# Mutating a minibinder against a nucleotidyltransferase subunit

The target is the HI0074 family nucleotidyltransferase substrate-binding subunit from Rickettsieae.

Target sequence: MKDPKIELGFLKLSRALISLEDIAFKPQQEDRSNIDASIQRFEFTIELFWKLLRVILESKGVAVQYPKDVLREAFKGHLIDHEQEWLKMLLDRNVTSHTYDEQLADRIYNNIKSYIPILRSTFDRLNFIKDSII

Starting binder: EEEEEEDDDEEDEEEEEEYEERNEIMDIFIPAFDIIFQILDELEENGGSKETKKIYQKILPELYEAYMEVISQ

Predicted starting complex, target first:
């Protein structure tokens, strides 16, 4: 392991992703706490993900500031697949941090379930090859 | 560059066309969302009225629904 900052990023992201998976797979009740928790954990997971990708890109000499640019460069560099889904995930995260609407929250909650396999497979692949990228 | 064989170019070209079509749709809508986020950030920073903030906050769900309808095949 070469960079403690990057290794800490993988650890934090791993814990956030597990936490998100735990809440999303509990078929909870009609009260909205399960939805709100899923959205909050999703927002945090996306933040940790793009920041980890940014640090990885920076270590390769690619300087990008904004999350959208980080995702596009990560896709070009084969750090992630499914670029359109990643940009959609970022959009969902940004919308939920700027407004609250129950119907929108319901849609994003359902989207989160379809995002989780992408998040998990991307994390596992990056984690498996991390000694090669860093 | 990494051009070992030209046969791979044909498959990459097909995937890039589908990728570029989806990117074109996103390239139209994402800046519209970004403008609204910037307006909301500016209203927050400058103490804009709650009524004005609510107007732009209500636009987001509508624009999101329109975007989702366009990208649905």
């Amino acid at each position: 392991m070469k960079d403690p900052k990057i290794e800490l990023g993988f650890l934090k992201l791993s814990r956030a992703l597990i936490s998100l998976e735990d809440i999303a797979f509990k078929p909870q009740q009609e009260d909205r706490s399960n939805i709100d928790a899923s959205i909050q954990r999703f927002e945090f997971t996306i933040e940790l993900f793009w920041k980890l990708l940014r640090v990885i890109l920076e270590s390769k000499g690619v300087a990008v500031q904004y999350p959208k640019d980080v995702l596009r460069e990560a896709f070009k560099g084969h750090l992630i697949d499914h670029e359109q889904e990643w940009l959609k995930m970022l959009l969902d995260r940004n919308v939920t941090s700027h407004t609250y609407d129950e119907q929108l929250a319901d849609r994003i909650y359902n989207n989160i379930k379809s995002y989780i396999p992408i998040l998990r497979s991307t994390f596992d692949r990056l984690n498996f090859i991390k000694d090669s990228i860093i | 560059e990494e051009e070992e064989e030209e046969d791979d170019d044909e498959e990459d070209e097909e995937e890039e066309e589908e990728y570029e079509e989806r990117n074109e749709i996103m390239d139209i809508f994402i800046p519209a969302f970004d403008i609204i986020f910037q307006i909301l950030d500016e209203l927050e920073e400058n103490g804009g009225s709650k009524e004005t903030k609510k107007i732009y906050q209500k636009i987001l769900p509508e624009l999101y629904e329109a975007y989702m309808e366009v990208i649905s095949q």

All structures and outcomes here are computed predictions rather than measurements, and real binding may differ.

## R to N at position 22, F to Q at 33

How does this variant rank against the baseline, the starting binder?

Prediction: Far below it. On the binder's first helix, R22 grazes target Q84 and F33 rests against target L91 and V95. No reliable complex emerges, perhaps because polar glutamine suits that hydrophobic patch poorly. Mutations carry forward only when a variant beats the baseline, so both are dropped.

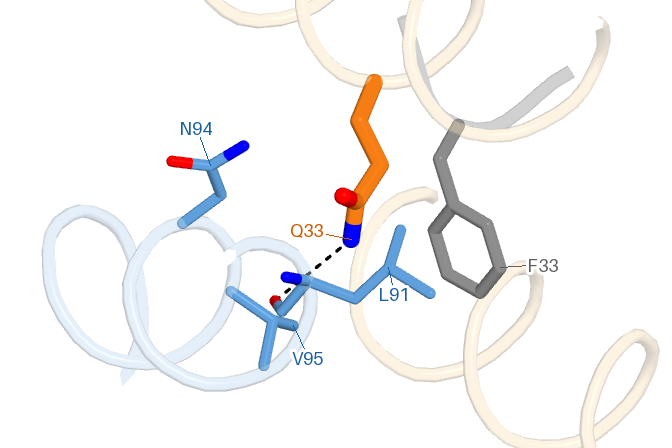
F (gray) to Q (orange) at position 33, with target L91, N94 and V95 (blue). In every panel, a dashed line is a polar contact in that particular model; the discussion ignores those that don't recur across predictions.

## Y to H at position 19, Q to Y at 57, Y to I at 64, M to D at 68

Is this variant an upgrade?

Prediction: No, a large downgrade, with no dependable placement. On the baseline's second helix, Q57 hydrogen-bonds to target H98's backbone, Y64 to target D92 and N111, and M68 touches target K88. Isoleucine cannot make tyrosine's hydrogen bonds, one plausible cost. Binder Y19 only skims the target.

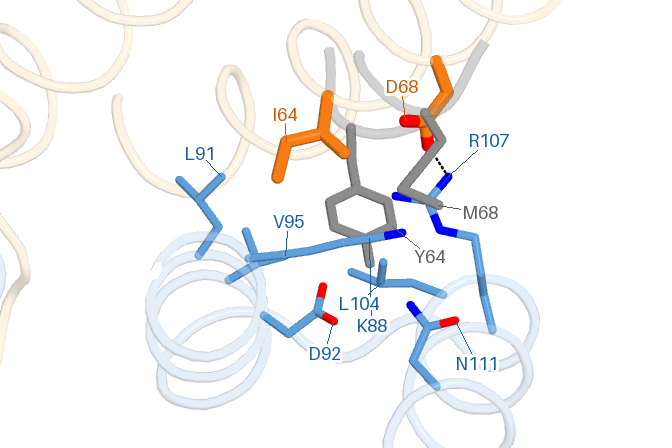
Y to I at position 64 and M to D at 68, with target K88, D92 and N111.

## F to A at position 37, L to N at 40, D to E at 41, L to F at 60

How does this variant bind compared with the baseline?

Prediction: Far more weakly. All four original residues contact target H98, and binder F37 also covers target L91, N94 and V95. Reshaping this whole cluster may explain why no convincing complex forms.

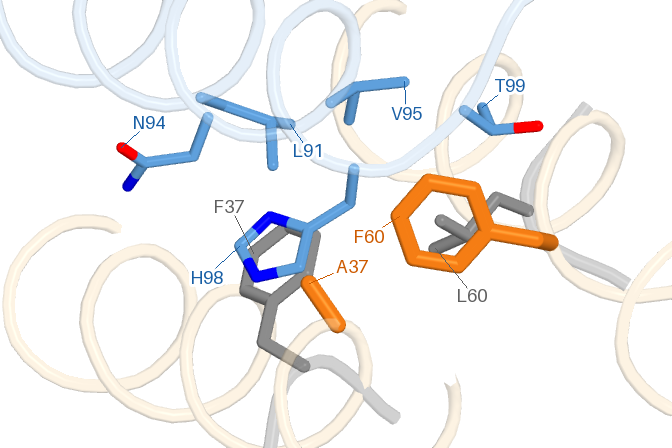
F to A at position 37 and L to F at 60, overlaid on the baseline pose, with target V95 and H98.

## E to N at position 18, N to K at 23, F to L at 33, M to Y at 68

Does this variant lose affinity?

Prediction: Yes, heavily, and its placement becomes uncertain. Binder E18 and N23 make little or no contact, so suspicion falls on losing the ring against target L91 and V95, or adding one beside target K88.

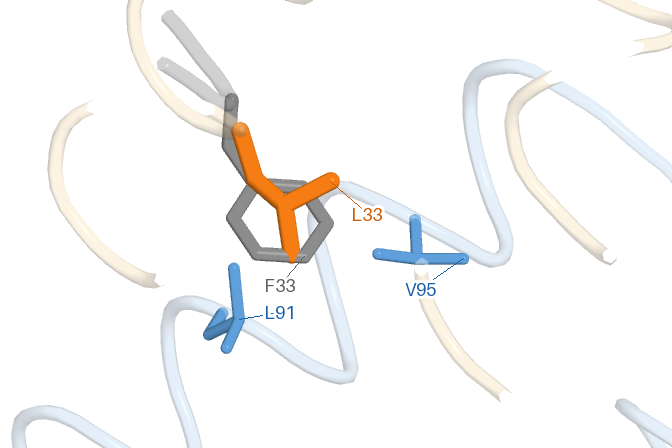
F to L at position 33, with target L91 and V95.

## R to N at position 22, D to W at 41

Does this variant bind more tightly?

Prediction: No, less tightly. Neither new residue holds a steady contact, and binder D41's hydrogen bond to target H98 disappears. Binder D27's salt bridge to target R72 and binder Q57's packing against target T99 also go, probably adding to the cost.

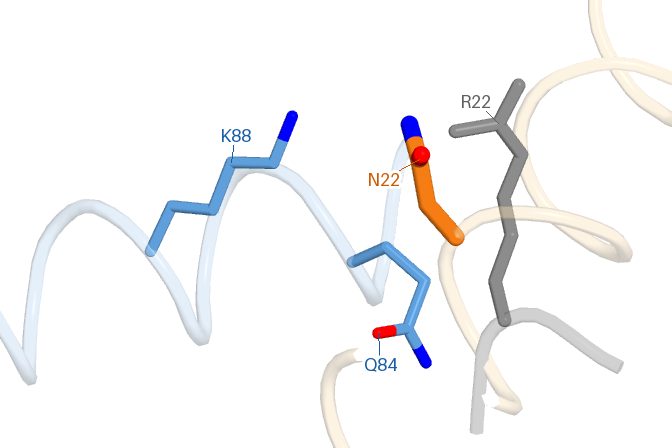
R to N at position 22, with target Q84 and K88.

## M to V at position 26, D to L at 41

What do these mutations do to affinity?

Prediction: They reduce it. The shorter valine loses methionine's contacts with target Q84 and L87, while leucine touches target H98 but cannot hydrogen-bond to it. The salt bridge to target R72 again breaks.

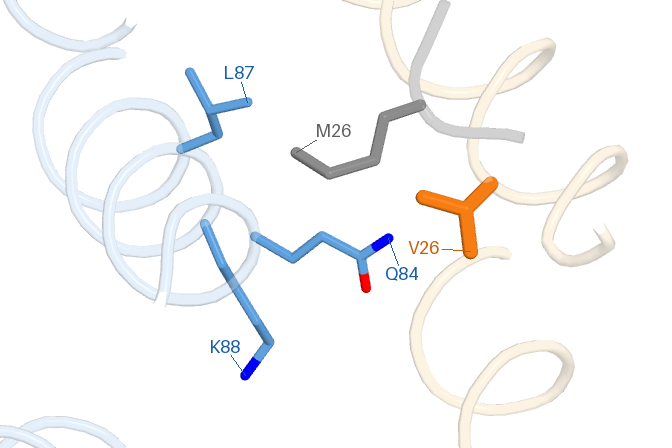
M to V at position 26, with target Q84 and L87.

## N to H at position 23, F to W at 33, D to Y at 34, M to W at 68

Where does this variant rank?

Prediction: Far below the baseline, without a settled binding mode. Replacing binder D34 removes the charge paired with target K68, and the bulky tryptophans may crowd target L91, V95 and K88.

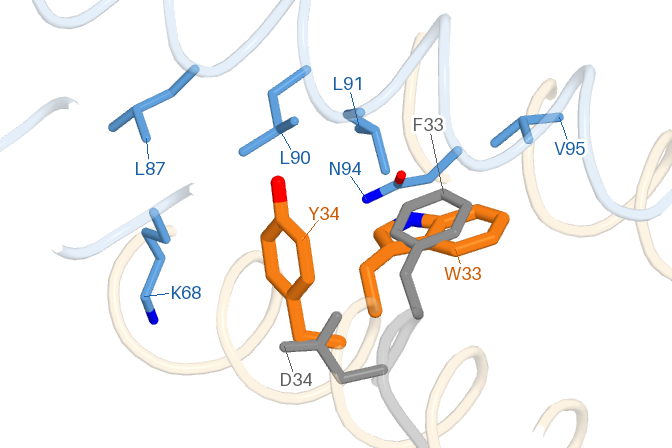
D to Y at position 34 and F to W at 33, with target K68, L91 and V95.

## R to H at position 22, Q to V at 57, L to I at 60, M to L at 68

Are these mutations an upgrade?

Prediction: No, a downgrade. Binder V57 still touches target T99 but loses glutamine's hydrogen bonds. Binder I60 trades target H98 for V95, binder L68 trades target K88 for R107, and binder H22 makes no steady contact. The binder shifts, gaining some packing but losing its salt bridge to target R72.

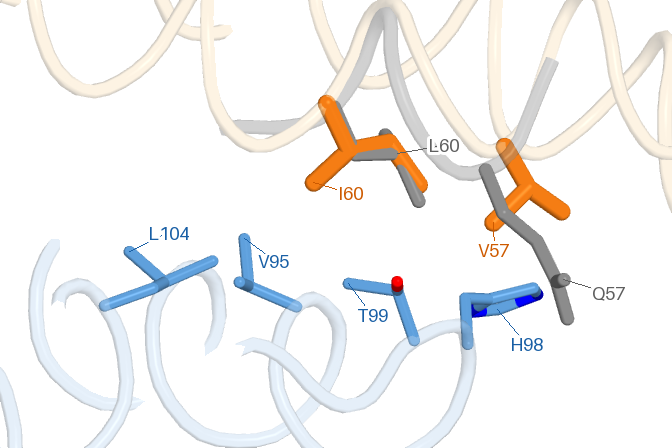
L to I at position 60 and Q to V at 57, with target V95, H98 and T99.

## F to M at position 37, L to N at 60

How does binding compare with the baseline?

Prediction: It is far weaker, with no trustworthy pose. Binder F37 and L60 meet target H98 from different helices. Flexible methionine and polar asparagine probably cannot reproduce their hydrophobic surface.

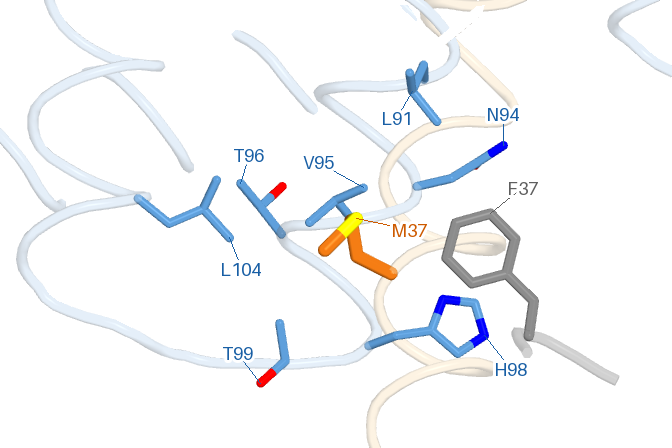
F to M at position 37, overlaid on the baseline pose, with target L91, V95 and H98.

## F to A at position 33, L to A at 60

Is affinity lost?

Prediction: Yes, a great deal, and no clear complex remains. Alanine is probably too short to replace binder F33 against target L91 and V95, or binder L60 against target H98 and T99.

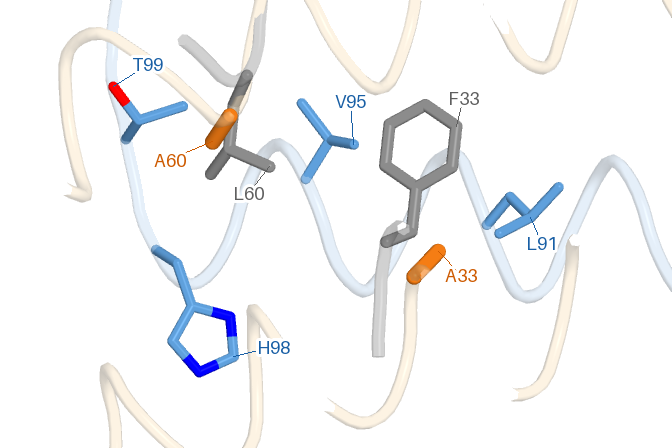
F to A at position 33 and L to A at 60, with target L91, V95, H98 and T99.

## Y to F at position 19, M to R at 26, Q to L at 57, L to I at 60

Does this variant hold the target more tightly?

Prediction: No, far less tightly, and its position is unresolved. Arginine brings charge where binder M26 meets hydrophobic target L87, and leucine lacks the amide that bonds to target H98's backbone. Either could outweigh the two conservative mutations.

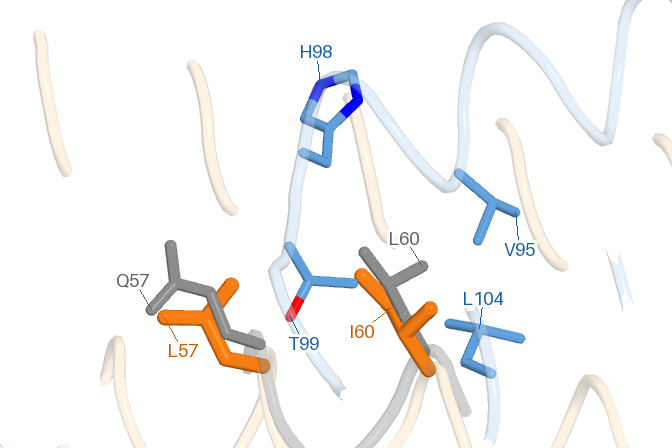
L to I at position 60 and Q to L at 57, with target H98 and T99.

## D to Y at position 41, Y to I at 64

What happens to affinity?

Prediction: It falls sharply, leaving no reliable pose. Isoleucine has neither binder Y64's hydroxyl for target D92 and N111 nor its ring for target L104 and I108. Replacing binder D41, a partner of target H98, may also contribute.

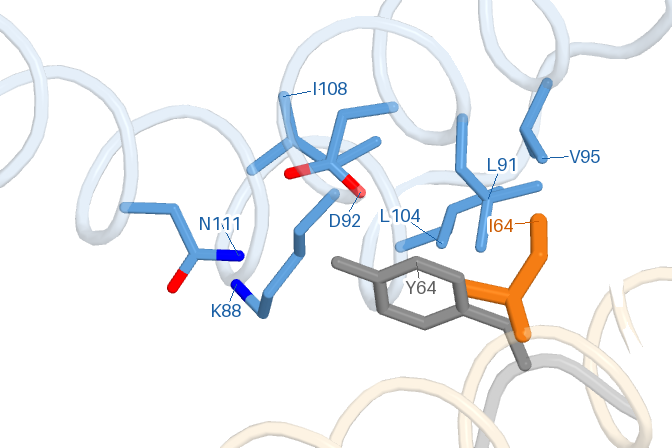
Y to I at position 64, overlaid on the baseline pose, with target D92, L104 and N111.

## R to T at position 22, L to T at 40

How does this pair rank against the baseline?

Prediction: Below it. Binder T22 touches target Q84 and binder T40 keeps leucine's contact with target H98, so local contacts explain little. The cost may be indirect: binder Q57 loses its hydrogen bond to target H98 and its packing against target T99.

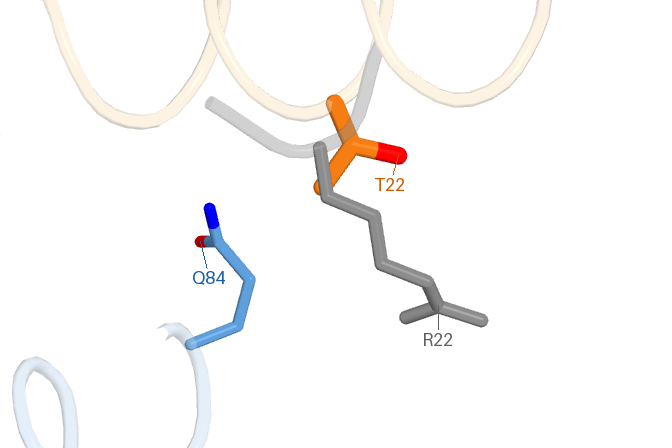
R to T at position 22, with target Q84.

## M to L at position 26, I to F at 30, F to L at 37, M to Q at 68

Is this combination an upgrade?

Prediction: No, a downgrade. Binder L26 keeps methionine's contacts, and F30 reaches beyond target K68 to target L87, L90 and L91. However, binder L37 releases target L91 and V95, and binder Q68 leaves target K88. These losses may outweigh the added packing.

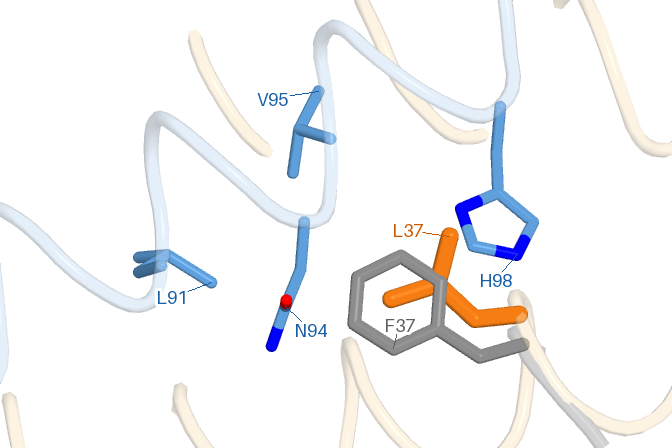
F to L at position 37, with target L91, N94, V95 and H98.

## F to Y at position 33, E to L at 65

How well does this variant bind?

Prediction: Far more weakly than the baseline, with no credible placement. Tyrosine adds a hydroxyl near hydrophobic target L91 and V95, while leucine cannot form binder E65's salt bridge to target R107. Either could be responsible.

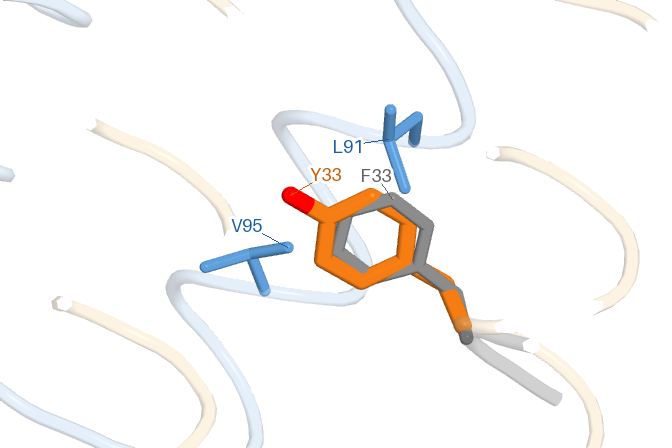
F to Y at position 33, with target L91 and V95.

## N to L at position 23, I to F at 30, E to R at 44, P to V at 61

Does this variant lose affinity?

Prediction: No, it gains affinity and becomes the baseline. Binder L23 settles against target Q84, which asparagine only brushes, and binder F30 exchanges isoleucine's contact with target K68 for target L87 and L91. Binder V61 touches target D101 as proline does, and binder R44 makes no steady contact.

Better hydrophobic packing plausibly offsets two losses: binder F33's contact with target V95 and binder Q57's backbone hydrogen bond to target T99. No single mutation can take the credit, and F30 also occurs in an earlier downgrade.

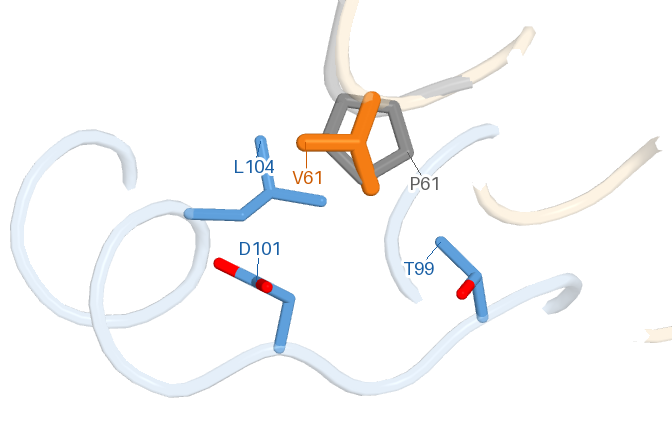
P to V at position 61, with target T99, D101 and L104.

## E to R at position 17, Y to N at 19

Does this variant bind more tightly than the new baseline?

Prediction: Yes, more tightly, and both mutations join the baseline. The contacts do not clearly explain why. Binder position 17 has no steady partner before or after, and N19 only grazes target Q84, giving up Y19's packing and backbone hydrogen bond there. Binder L23 does gain contact with target E83.

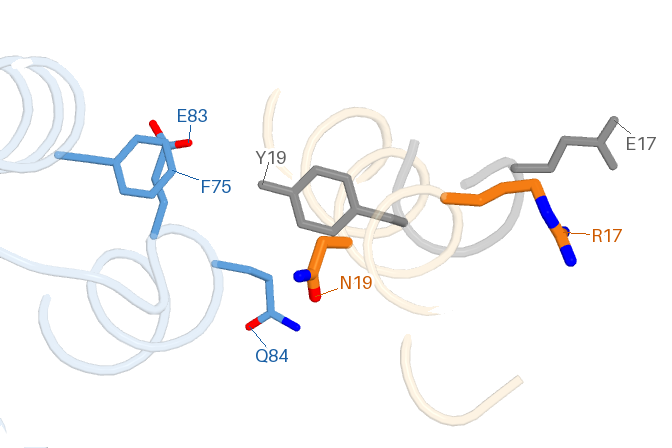
Y to N at position 19 and E to R at 17, with target F75, E83 and Q84.

## F to G at position 30, D to V at 41, L to F at 60, Y to M at 67

What does this combination do to affinity?

Prediction: It reduces it greatly, and no definite complex emerges. Glycine removes the ring against target L87 and L91 and may loosen the first helix, while valine cannot hydrogen-bond to target H98. The other mutations may disturb packing at target L91, V95 and T99.

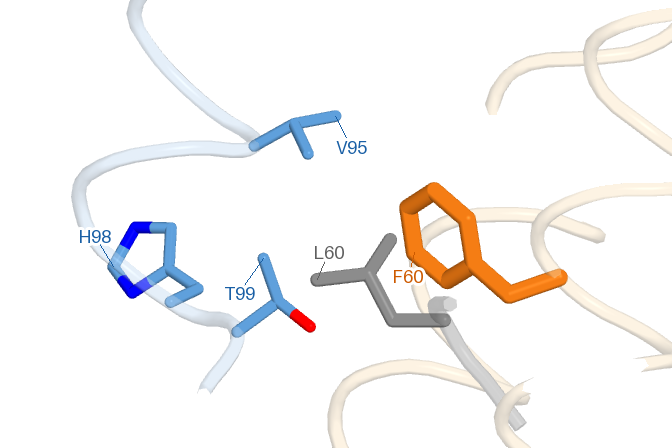
L to F at position 60, with target V95, H98 and T99.

## D to S at position 27, F to K at 30, D to L at 41, Y to I at 64

Where does this variant stand against the baseline?

Prediction: Far below it, with no dependable pose. The mutations remove the binder's polar partners for target R72, H98, D92 and N111, and put a charge where binder F30 meets target L87 and L91. Their separate costs are unknown.

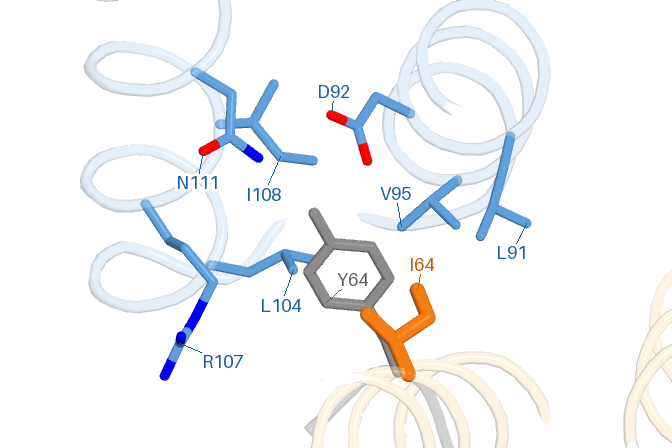
Y to I at position 64, overlaid on the baseline pose, with target D92, L104 and N111.

## What this target wants from a binder

The best design carries E to R at position 17, Y to N at 19, N to L at 23, I to F at 30, E to R at 44 and P to V at 61. It is predicted to bind far better than the start, with a confidently modelled interface.

Final sequence: EEEEEEDDDEEDEEEERENEERLEIMDIFFPAFDIIFQILDELRENGGSKETKKIYQKILVELYEAYMEVISQ

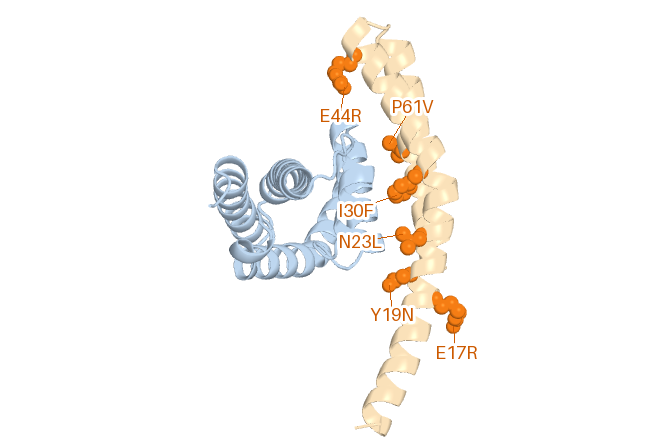
The final complex, with the target pale blue, the binder pale orange and mutated side chains as orange spheres.

The predictions favor a hydrophobic face on the binder's first helix: L23 and M26 near target Q84, phenylalanines at 30, 33 and 37 around target L91, and L40 against target H98. On the second helix, they favor L60 against target V95 and T99, M68 along target K88, and Y64 both packing broadly and hydrogen-bonding to target D92 and N111.

They also favor acidic binder residues at 27, 34 and 65, facing target R72, K68 and R107 respectively, with binder D41 and Q57 hydrogen-bonding to target H98.

Because every variant combines mutations, these preferences are inferences. Still, the predictions argue against replacing binder F33, F37 or Y64, placing charged or tiny side chains in the hydrophobic face, and removing the target's hydrogen-bond and salt-bridge partners.